Biochemist: The target is a nucleic acid binding OB-fold domain, tRNA/helicase-type, from Desulfurococcales.

Target sequence: MSSKKVLFEGVIVGFESPPGYSDPALFIQGSINNETASFYLLIPREKHNEYMRLGVGQMISGRGVIVSTEPLIIKLIGDEE

Starting antibody Fv, numbered sequentially along each chain (H: heavy, L: light; target residues take no prefix): VH: EVQLQESGPSLVKPSQTLSLTCSVTGDSVTNNFWSWIRKFPGNKLEYMGYIYSDGDTAYHPSLKSRISITRDTSKNQYYLQLNSVTTEDTATYYCARGFGFYWGQGTSVTVSS VL: DIVLTQSPATLSVTPGDSVSLSCRASQSVIMVTHWYQQKSHESPRLLIKYDNILDSGIPSRFSGSGSGTDFTLSINSVETEDFGMYFCQQVSNNRATFGGGTKLEIK

The predicted pose of the binder on its target:
């Protein structure tokens, strides 16, 4: 039903698939709604290579939806609603 | 769970091309980036390079002129080719997912006349 | 390139001792350090990821710490299965560098 939309920012510190997912995600050390967090960021399949090439150490920010809390997983969303 | 298995010759003559195969199960070579890492005698590890999910590659600068990493998505395999080998390429070769969060068993390669 | 210096090269201990293994980077950057164990005739195994996160299935006697250029792997009360090689790794711009390793051996 209603998705928990959040603002995130942080540094890419790794790439790995979260538990239960086959696609790789970014692992981010940063914040969600200004609260410090480490989290997985799921990237749309069509943008997978674009984001993976950003590299460890790159800062990113955006909007997402919380899809899991243990482990903390955010799905990247675009400007659409 | 993802598993990686190296295969190829254990002995290669100098000036020849070393060719290795990594067979992947439990994941697709199109989902991640896939690496080759080698361990020299004396326990020195070298990250040789990788292939991205779309087929693009990146290589260690010292190897760029003679390394090639390719894949076959229908077989779920990726490959190392190292041209013009010398005895200094004698090492145990590992395939790995990502930076080494998952490793194959390794295959020992000796370059010798 | 970043150079990782591990020390000591060899550490001889008795089971039950607690030890610390050092990994020092030539540069301080926003980087992530990972630690691997390699026993004789085995492939490397991930122990600690992202400086201090214990990988799944790794005993809690292992821990990682440090920041900047100085990183430490600690083993609280070494067990006989812990003897082997330990490597640190740092990643920057999707290029990985390994340290020269520390051999943990029985005294």
């Amino acid at each position: 039903m209603s998705s928990k939309k959040v603002l995130f920012e942080g540094v890419i510190v790794g790439f790995e698939s979260p538990p239960g997912y086959s696609d790789p995600a970014l692992f981010i050390q940063g914040s969600i709604n200004n609260e410090t967090a480490s989290f997985y960021l799921l990237i749309p399949r069509e943008k997978h290579n674009e984001y993976m090439r950003l590299g460890v150490g790159q800062m990113i920010s955006g909007r997402g939806v919380i899809v899991s809390t243990e482990p903390l997983i955010i799905k990247l969303i675009g400007d659409e609603e | 769970e993802v598993q990686l298995q190296e295969s190829g010759p254990s002995l290669v003559k100098p000036s020849q091309t070393l060719s290795l195969t990594c067979s992947v199960t439990g994941d697709s070579v199109t989902n991640n980036f896939w690496s080759w890492i080698r361990k020299f005698p004396g326990n020195k590890l070298e990250y040789m390079g990788y292939i991205y999910s779309d087929g693009d590659t990146a290589y260690h600068p010292s190897l760029k002129s003679r390394i090639s990493i390719t894949r076959d998505t229908s077989k779920n395999q990726y490959y190392l080719q190292l041209n013009s080998v010398t005895t200094e390429d004698t090492a145990t070769y590992y395939c790995a997912r990502g930076f080494g969060f998952y490793w194959g068993q390794g295959t020992s390669v000796t370059v010798s006349s | 390139d970043i150079v990782l210096t591990q020390s000591p090269a060899t550490l001889s201990v008795t089971p039950g001792d607690s030890v610390s293994l050092s990994c020092r980077a030539s540069q301080s950057v926003i980087m992530v350090t990972h630690w691997y164990q390699q026993k004789s005739h085995e492939s490397p195994r991930l122990l600690i990821k992202y400086d201090n996160i214990l990988d799944s299935g790794i005993p809690s006697r292992f821990s990682g710490s440090g920041s900047g250029t100085d990183f430490t792997l600690s083993i609280n009360s070494v067990e006989t299965e812990d003897f082997g090689m330990y490597f640190c790794q740092q990643v920057s711009n999707n290029r990985a560098t390994f340290g020269g390793g520390t051999k943990l051996e029985i005294k």

Structural biologist: Every structure and every effect on binding described here comes from computation rather than experiment.

Biochemist: What does H:T30A do, in CDR-H1?

Structural biologist: Predicted binding is essentially unchanged. Neither threonine nor alanine holds a steady target contact here, which suggests the side chain matters little. H:F99 loses its contact with F15 at no evident cost. We keep the starting design as the current lead.

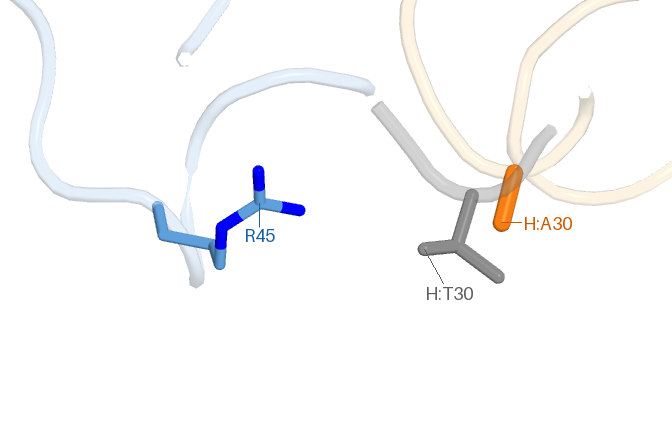
H:T30A near R45, with the old side chain gray, the new one orange and the target blue. Throughout, dashed lines are the polar contacts of just the one model drawn; the text goes by what most predictions agree on, which may be fewer bonds.

Biochemist: And L:I53V, in CDR-L2?

Structural biologist: It is a poorer predicted binder. Isoleucine rests against F27, on a target strand, while valine, one carbon shorter, probably cannot reach the ring. Isoleucine stays.

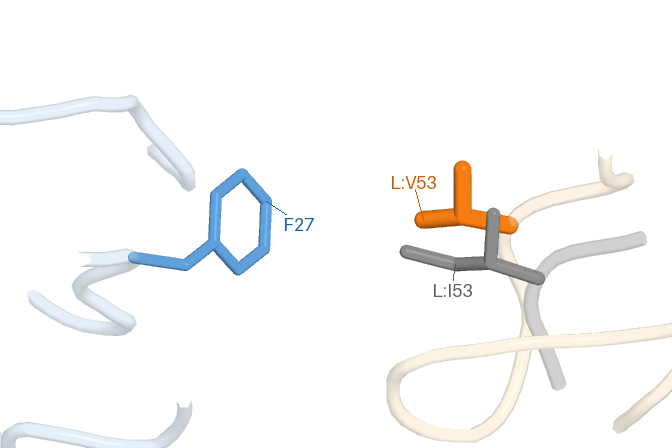
L:I53V beside F27.

Biochemist: How does H:D56W fare, in CDR-H2?

Structural biologist: The calculation strongly disfavors it. Aspartate lies against R53 and forms a salt bridge with it. Tryptophan removes the charge and adds bulk, and either could be responsible; the mutant has no reliable pose to inspect. We drop it.

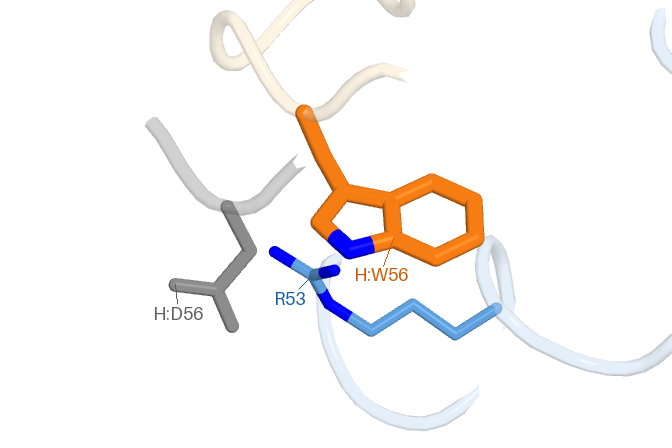
H:D56W beside R53.

Biochemist: What about L:Y50M, in CDR-L2?

Structural biologist: By the model, it is much less likely to bind, so tyrosine remains. Its ring lies across V13, G14, E16 and F27, and it hydrogen-bonds to E16. The mutant cannot be placed with confidence, but flexible methionine presumably replaces neither the flat surface nor the hydroxyl.

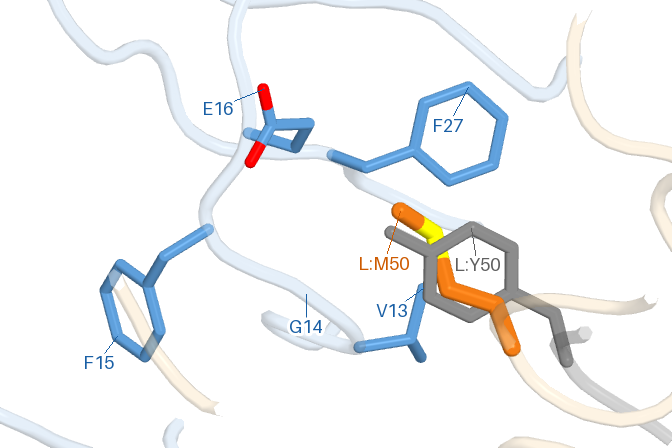
L:Y50M with V13, G14, F15, E16 and F27.

Biochemist: What happens with L:M31I, in CDR-L1?

Structural biologist: The modelled interface improves. Methionine has no stable contact, whereas isoleucine nestles against V13, V56 and G57. A compact, branched side chain seems to suit this nonpolar patch between strand and loop. This mutant becomes the current lead.

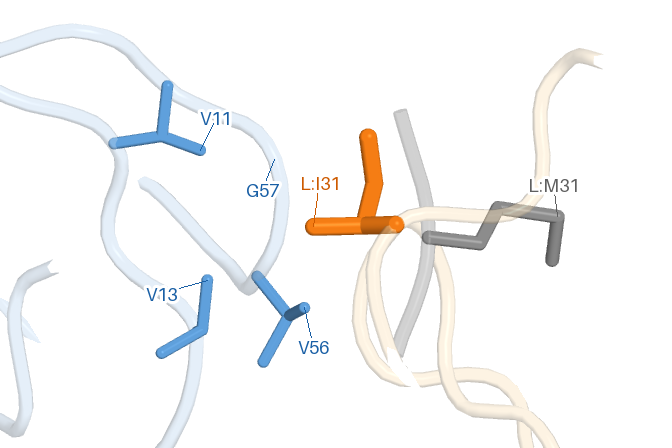
L:M31I with V11, V13, V56 and G57.

Biochemist: And H:F101K, in CDR-H3?

Structural biologist: That makes a far poorer predicted binder. Phenylalanine leans on E16, in a target loop. Lysine might be expected to pair with that glutamate, yet it forms no lasting target contact. The ring's packing appears to matter more than a potential charge pair, and we retain it.

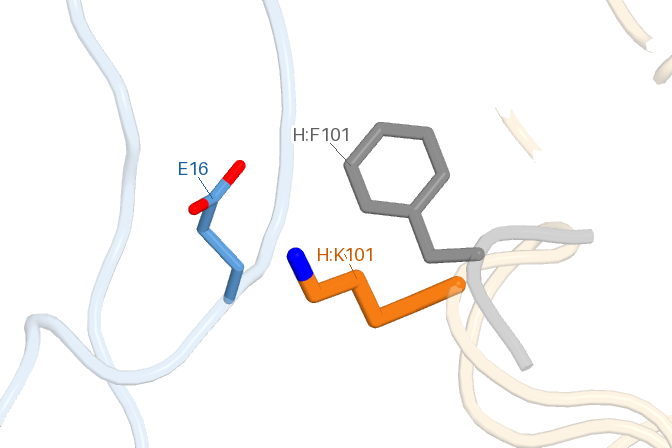
H:F101K beside E16.

Biochemist: What comes of the paired CDR-H2 swaps H:Y52D/H:S53Y?

Structural biologist: The pair is favored by the calculation and becomes the current lead. At H:52, tyrosine's packing against M52 gives way to an aspartate that only grazes N49. At H:53, serine's hydrogen bond to N49 is traded for a tyrosine lying against P24 in a loop and H48 in a helix. H:D54 also loses its salt bridge to R53. The new ring contacts may outweigh those losses, but neither swap can take the credit alone.

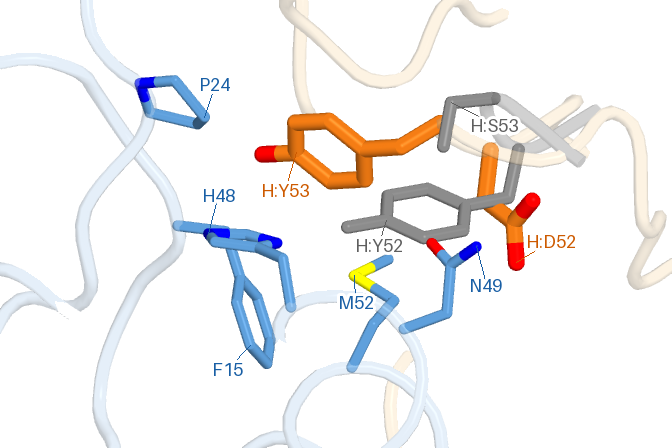
H:Y52D/H:S53Y with F15, P24, H48, N49 and M52.

Biochemist: What does H:D54I do, in the same loop?

Structural biologist: The modelled interface deteriorates sharply. Aspartate touches and hydrogen-bonds to the helical N49; isoleucine lies against R53 instead. The backbone hydrogen bond from H:T30 to R45 disappears too, as does the packing of H:F33 and H:Y50 against M52. A branched hydrophobe in this polar spot may unsettle the heavy chain's fit along the helix. Aspartate stays.

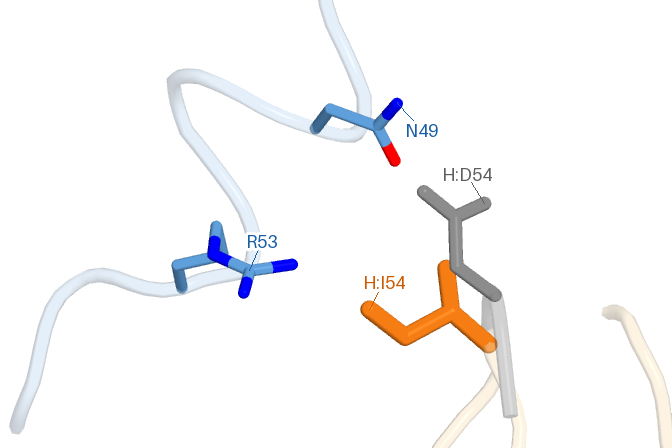
H:D54I with N49 and R53.

Biochemist: How about L:I53L/L:N94Y, in CDR-L2 and CDR-L3?

Structural biologist: Together they are heavily disfavored by the calculation, and we keep neither. In the current lead, L:I53 contacts F27, while L:N94 sits against G55 and hydrogen-bonds to the backbone of M52 and V56. Tyrosine may be unable to reproduce those bonds, and leucine may fit F27 differently. With two swaps and no trustworthy pose, the blame cannot be divided.

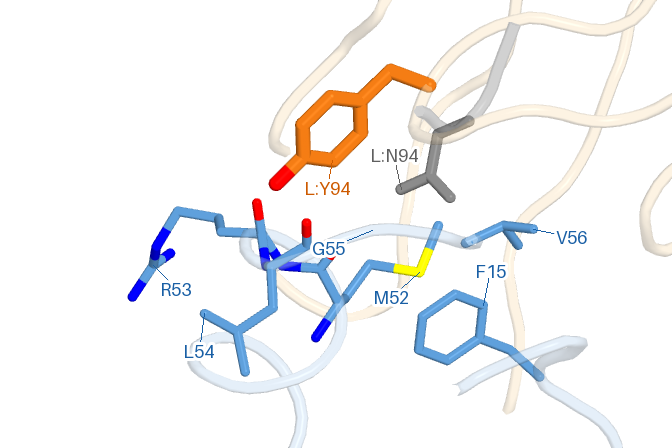
L:N94Y laid onto the earlier design's pose, with F15, M52, R53, L54, G55 and V56.

Biochemist: And L:S92Y, in CDR-L3?

Structural biologist: This one is a better predicted binder. Serine only brushes V56, while tyrosine settles against G57. Glycine has no side chain, so it plausibly leaves a stretch of backbone open for a flat ring to cover. We carry this forward as the current lead.

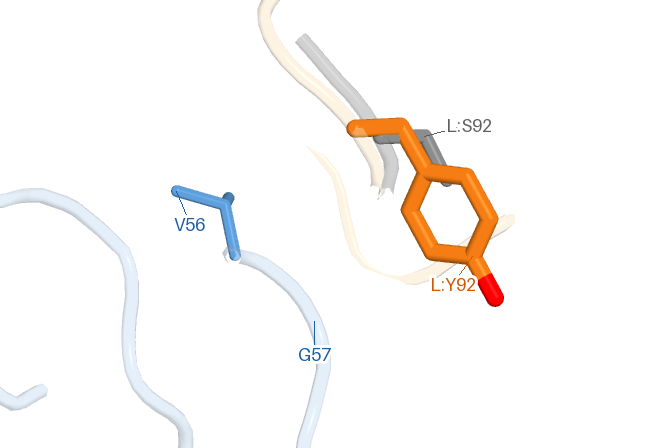
L:S92Y with V56 and G57.

Biochemist: What about H:D52L, back in CDR-H2?

Structural biologist: The model makes it less likely to bind. Aspartate just skims N49 and M52, and leucine packs against both, so the contacts do not explain the decline. A small polar residue may simply suit this loop better. We keep aspartate.

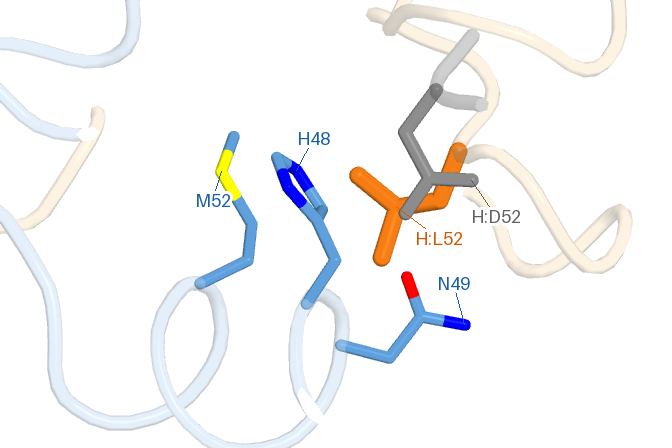
H:D52L with H48, N49 and M52.

Biochemist: What happens with H:Y53S/H:F101L?

Structural biologist: Predicted binding falls steeply, and no dependable pose emerges. The swaps remove the ring that meets P24 and H48 and the ring that meets E16. That fits a need for aromatic surface at these sites, though it does not show which loss matters more. Both rings stay.

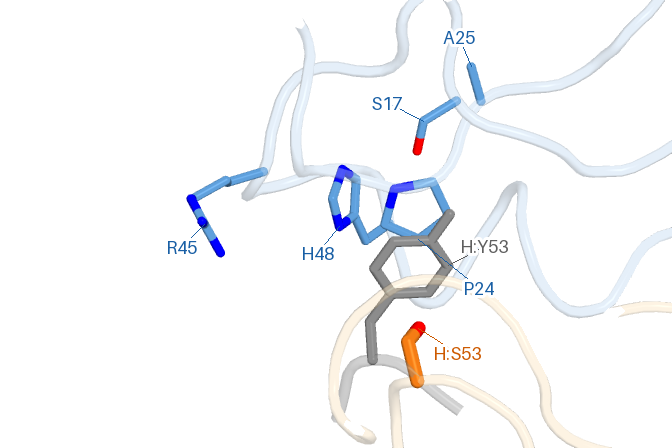
H:Y53S with S17, P24, A25, R45 and H48.

Biochemist: How does L:V91A fare, in CDR-L3?

Structural biologist: The calculation favors it, making it the current lead. Valine presses against V56, whereas alanine scarcely reaches it. Less contact is no explanation in itself; perhaps the smaller side chain lets the surrounding loop sit more comfortably.

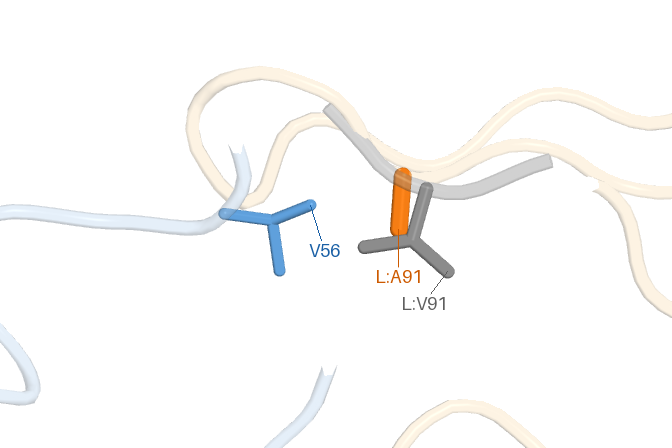
L:V91A beside V56.

Biochemist: And L:N93G, two residues along?

Structural biologist: The modelled interface is about as good as before. Asparagine and glycine make the same backbone-to-backbone hydrogen bond with V56, which probably explains why the side chain is dispensable. The current lead keeps asparagine.

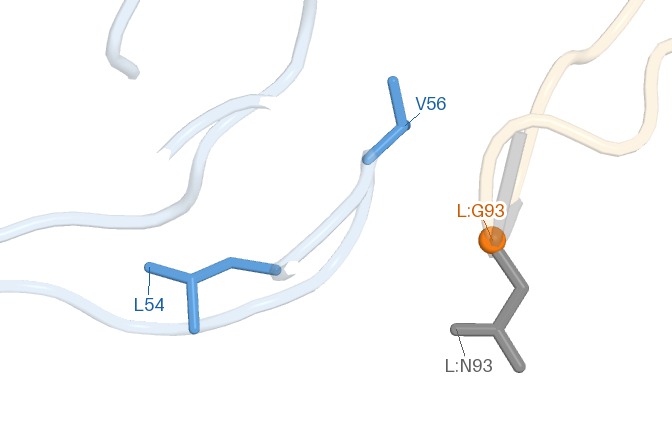
L:N93G with L54 and V56.

Biochemist: What does H:D54E do, in CDR-H2?

Structural biologist: The calculation is largely indifferent, so aspartate remains. Glutamate still lies against N49 but lacks the hydrogen bond. Set beside the isoleucine result, this suggests that an acidic or polar side chain next to N49 matters more than that particular bond.

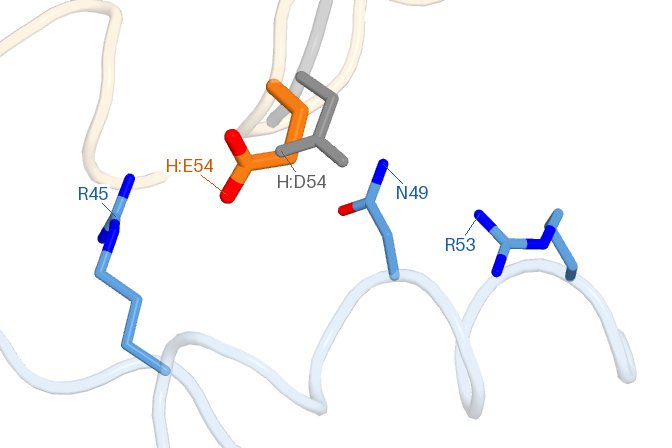
H:D54E with R45, N49 and R53.

Biochemist: Which design is best overall?

Structural biologist: The one carrying H:Y52D/H:S53Y/L:M31I/L:V91A/L:S92Y. It is a far better predicted binder than the start, and its interface is modelled with confidence.

Its sequence: VH: EVQLQESGPSLVKPSQTLSLTCSVTGDSVTNNFWSWIRKFPGNKLEYMGYIDYDGDTAYHPSLKSRISITRDTSKNQYYLQLNSVTTEDTATYYCARGFGFYWGQGTSVTVSS VL: DIVLTQSPATLSVTPGDSVSLSCRASQSVIIVTHWYQQKSHESPRLLIKYDNILDSGIPSRFSGSGSGTDFTLSINSVETEDFGMYFCQQAYNNRATFGGGTKLEIK

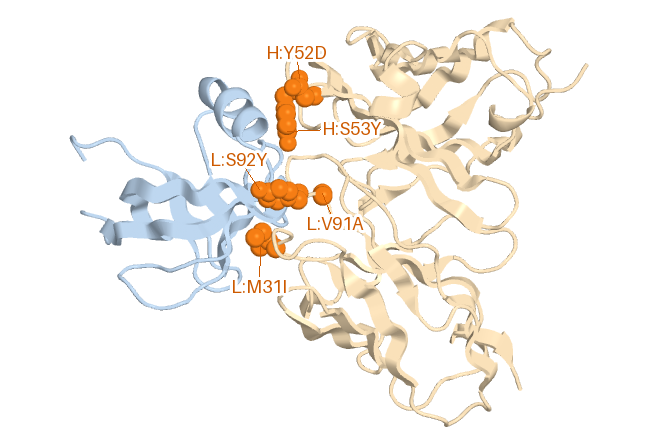
The whole final complex, with the target pale blue, the binder pale orange and side chains that differ from the start as orange spheres.

Biochemist: So what does this target want from a binder?

Structural biologist: On the strands, the predictions favor nonpolar cover: L:I31 against V11 and V13, L:V32 against V13, L:I53 reaching F27, and the L:Y50 ring across V13, G14 and F27. Nearby, E16 takes a hydrogen bond from L:Y50, a salt bridge from framework L:K49 and packing from H:F101.

Around G55, V56 and G57, they favor a small residue at L:91, a ring at L:92, and hydrogen bonds to the target backbone from the L:93 main chain and L:N94.

Along the helix, they favor mixed chemistry: tyrosine at H:53 against P24 and H48, aspartate over leucine at H:52, and either acid at H:54 beside N49. H:F33 and H:Y50 cover M52, while H:N31 and the H:T30 backbone hydrogen-bond to R45.

The predictions argue against giving up the rings at L:50 and H:101, shortening L:53, or replacing the aspartates at H:52, H:54 and H:56 with hydrophobes, even where that adds contact.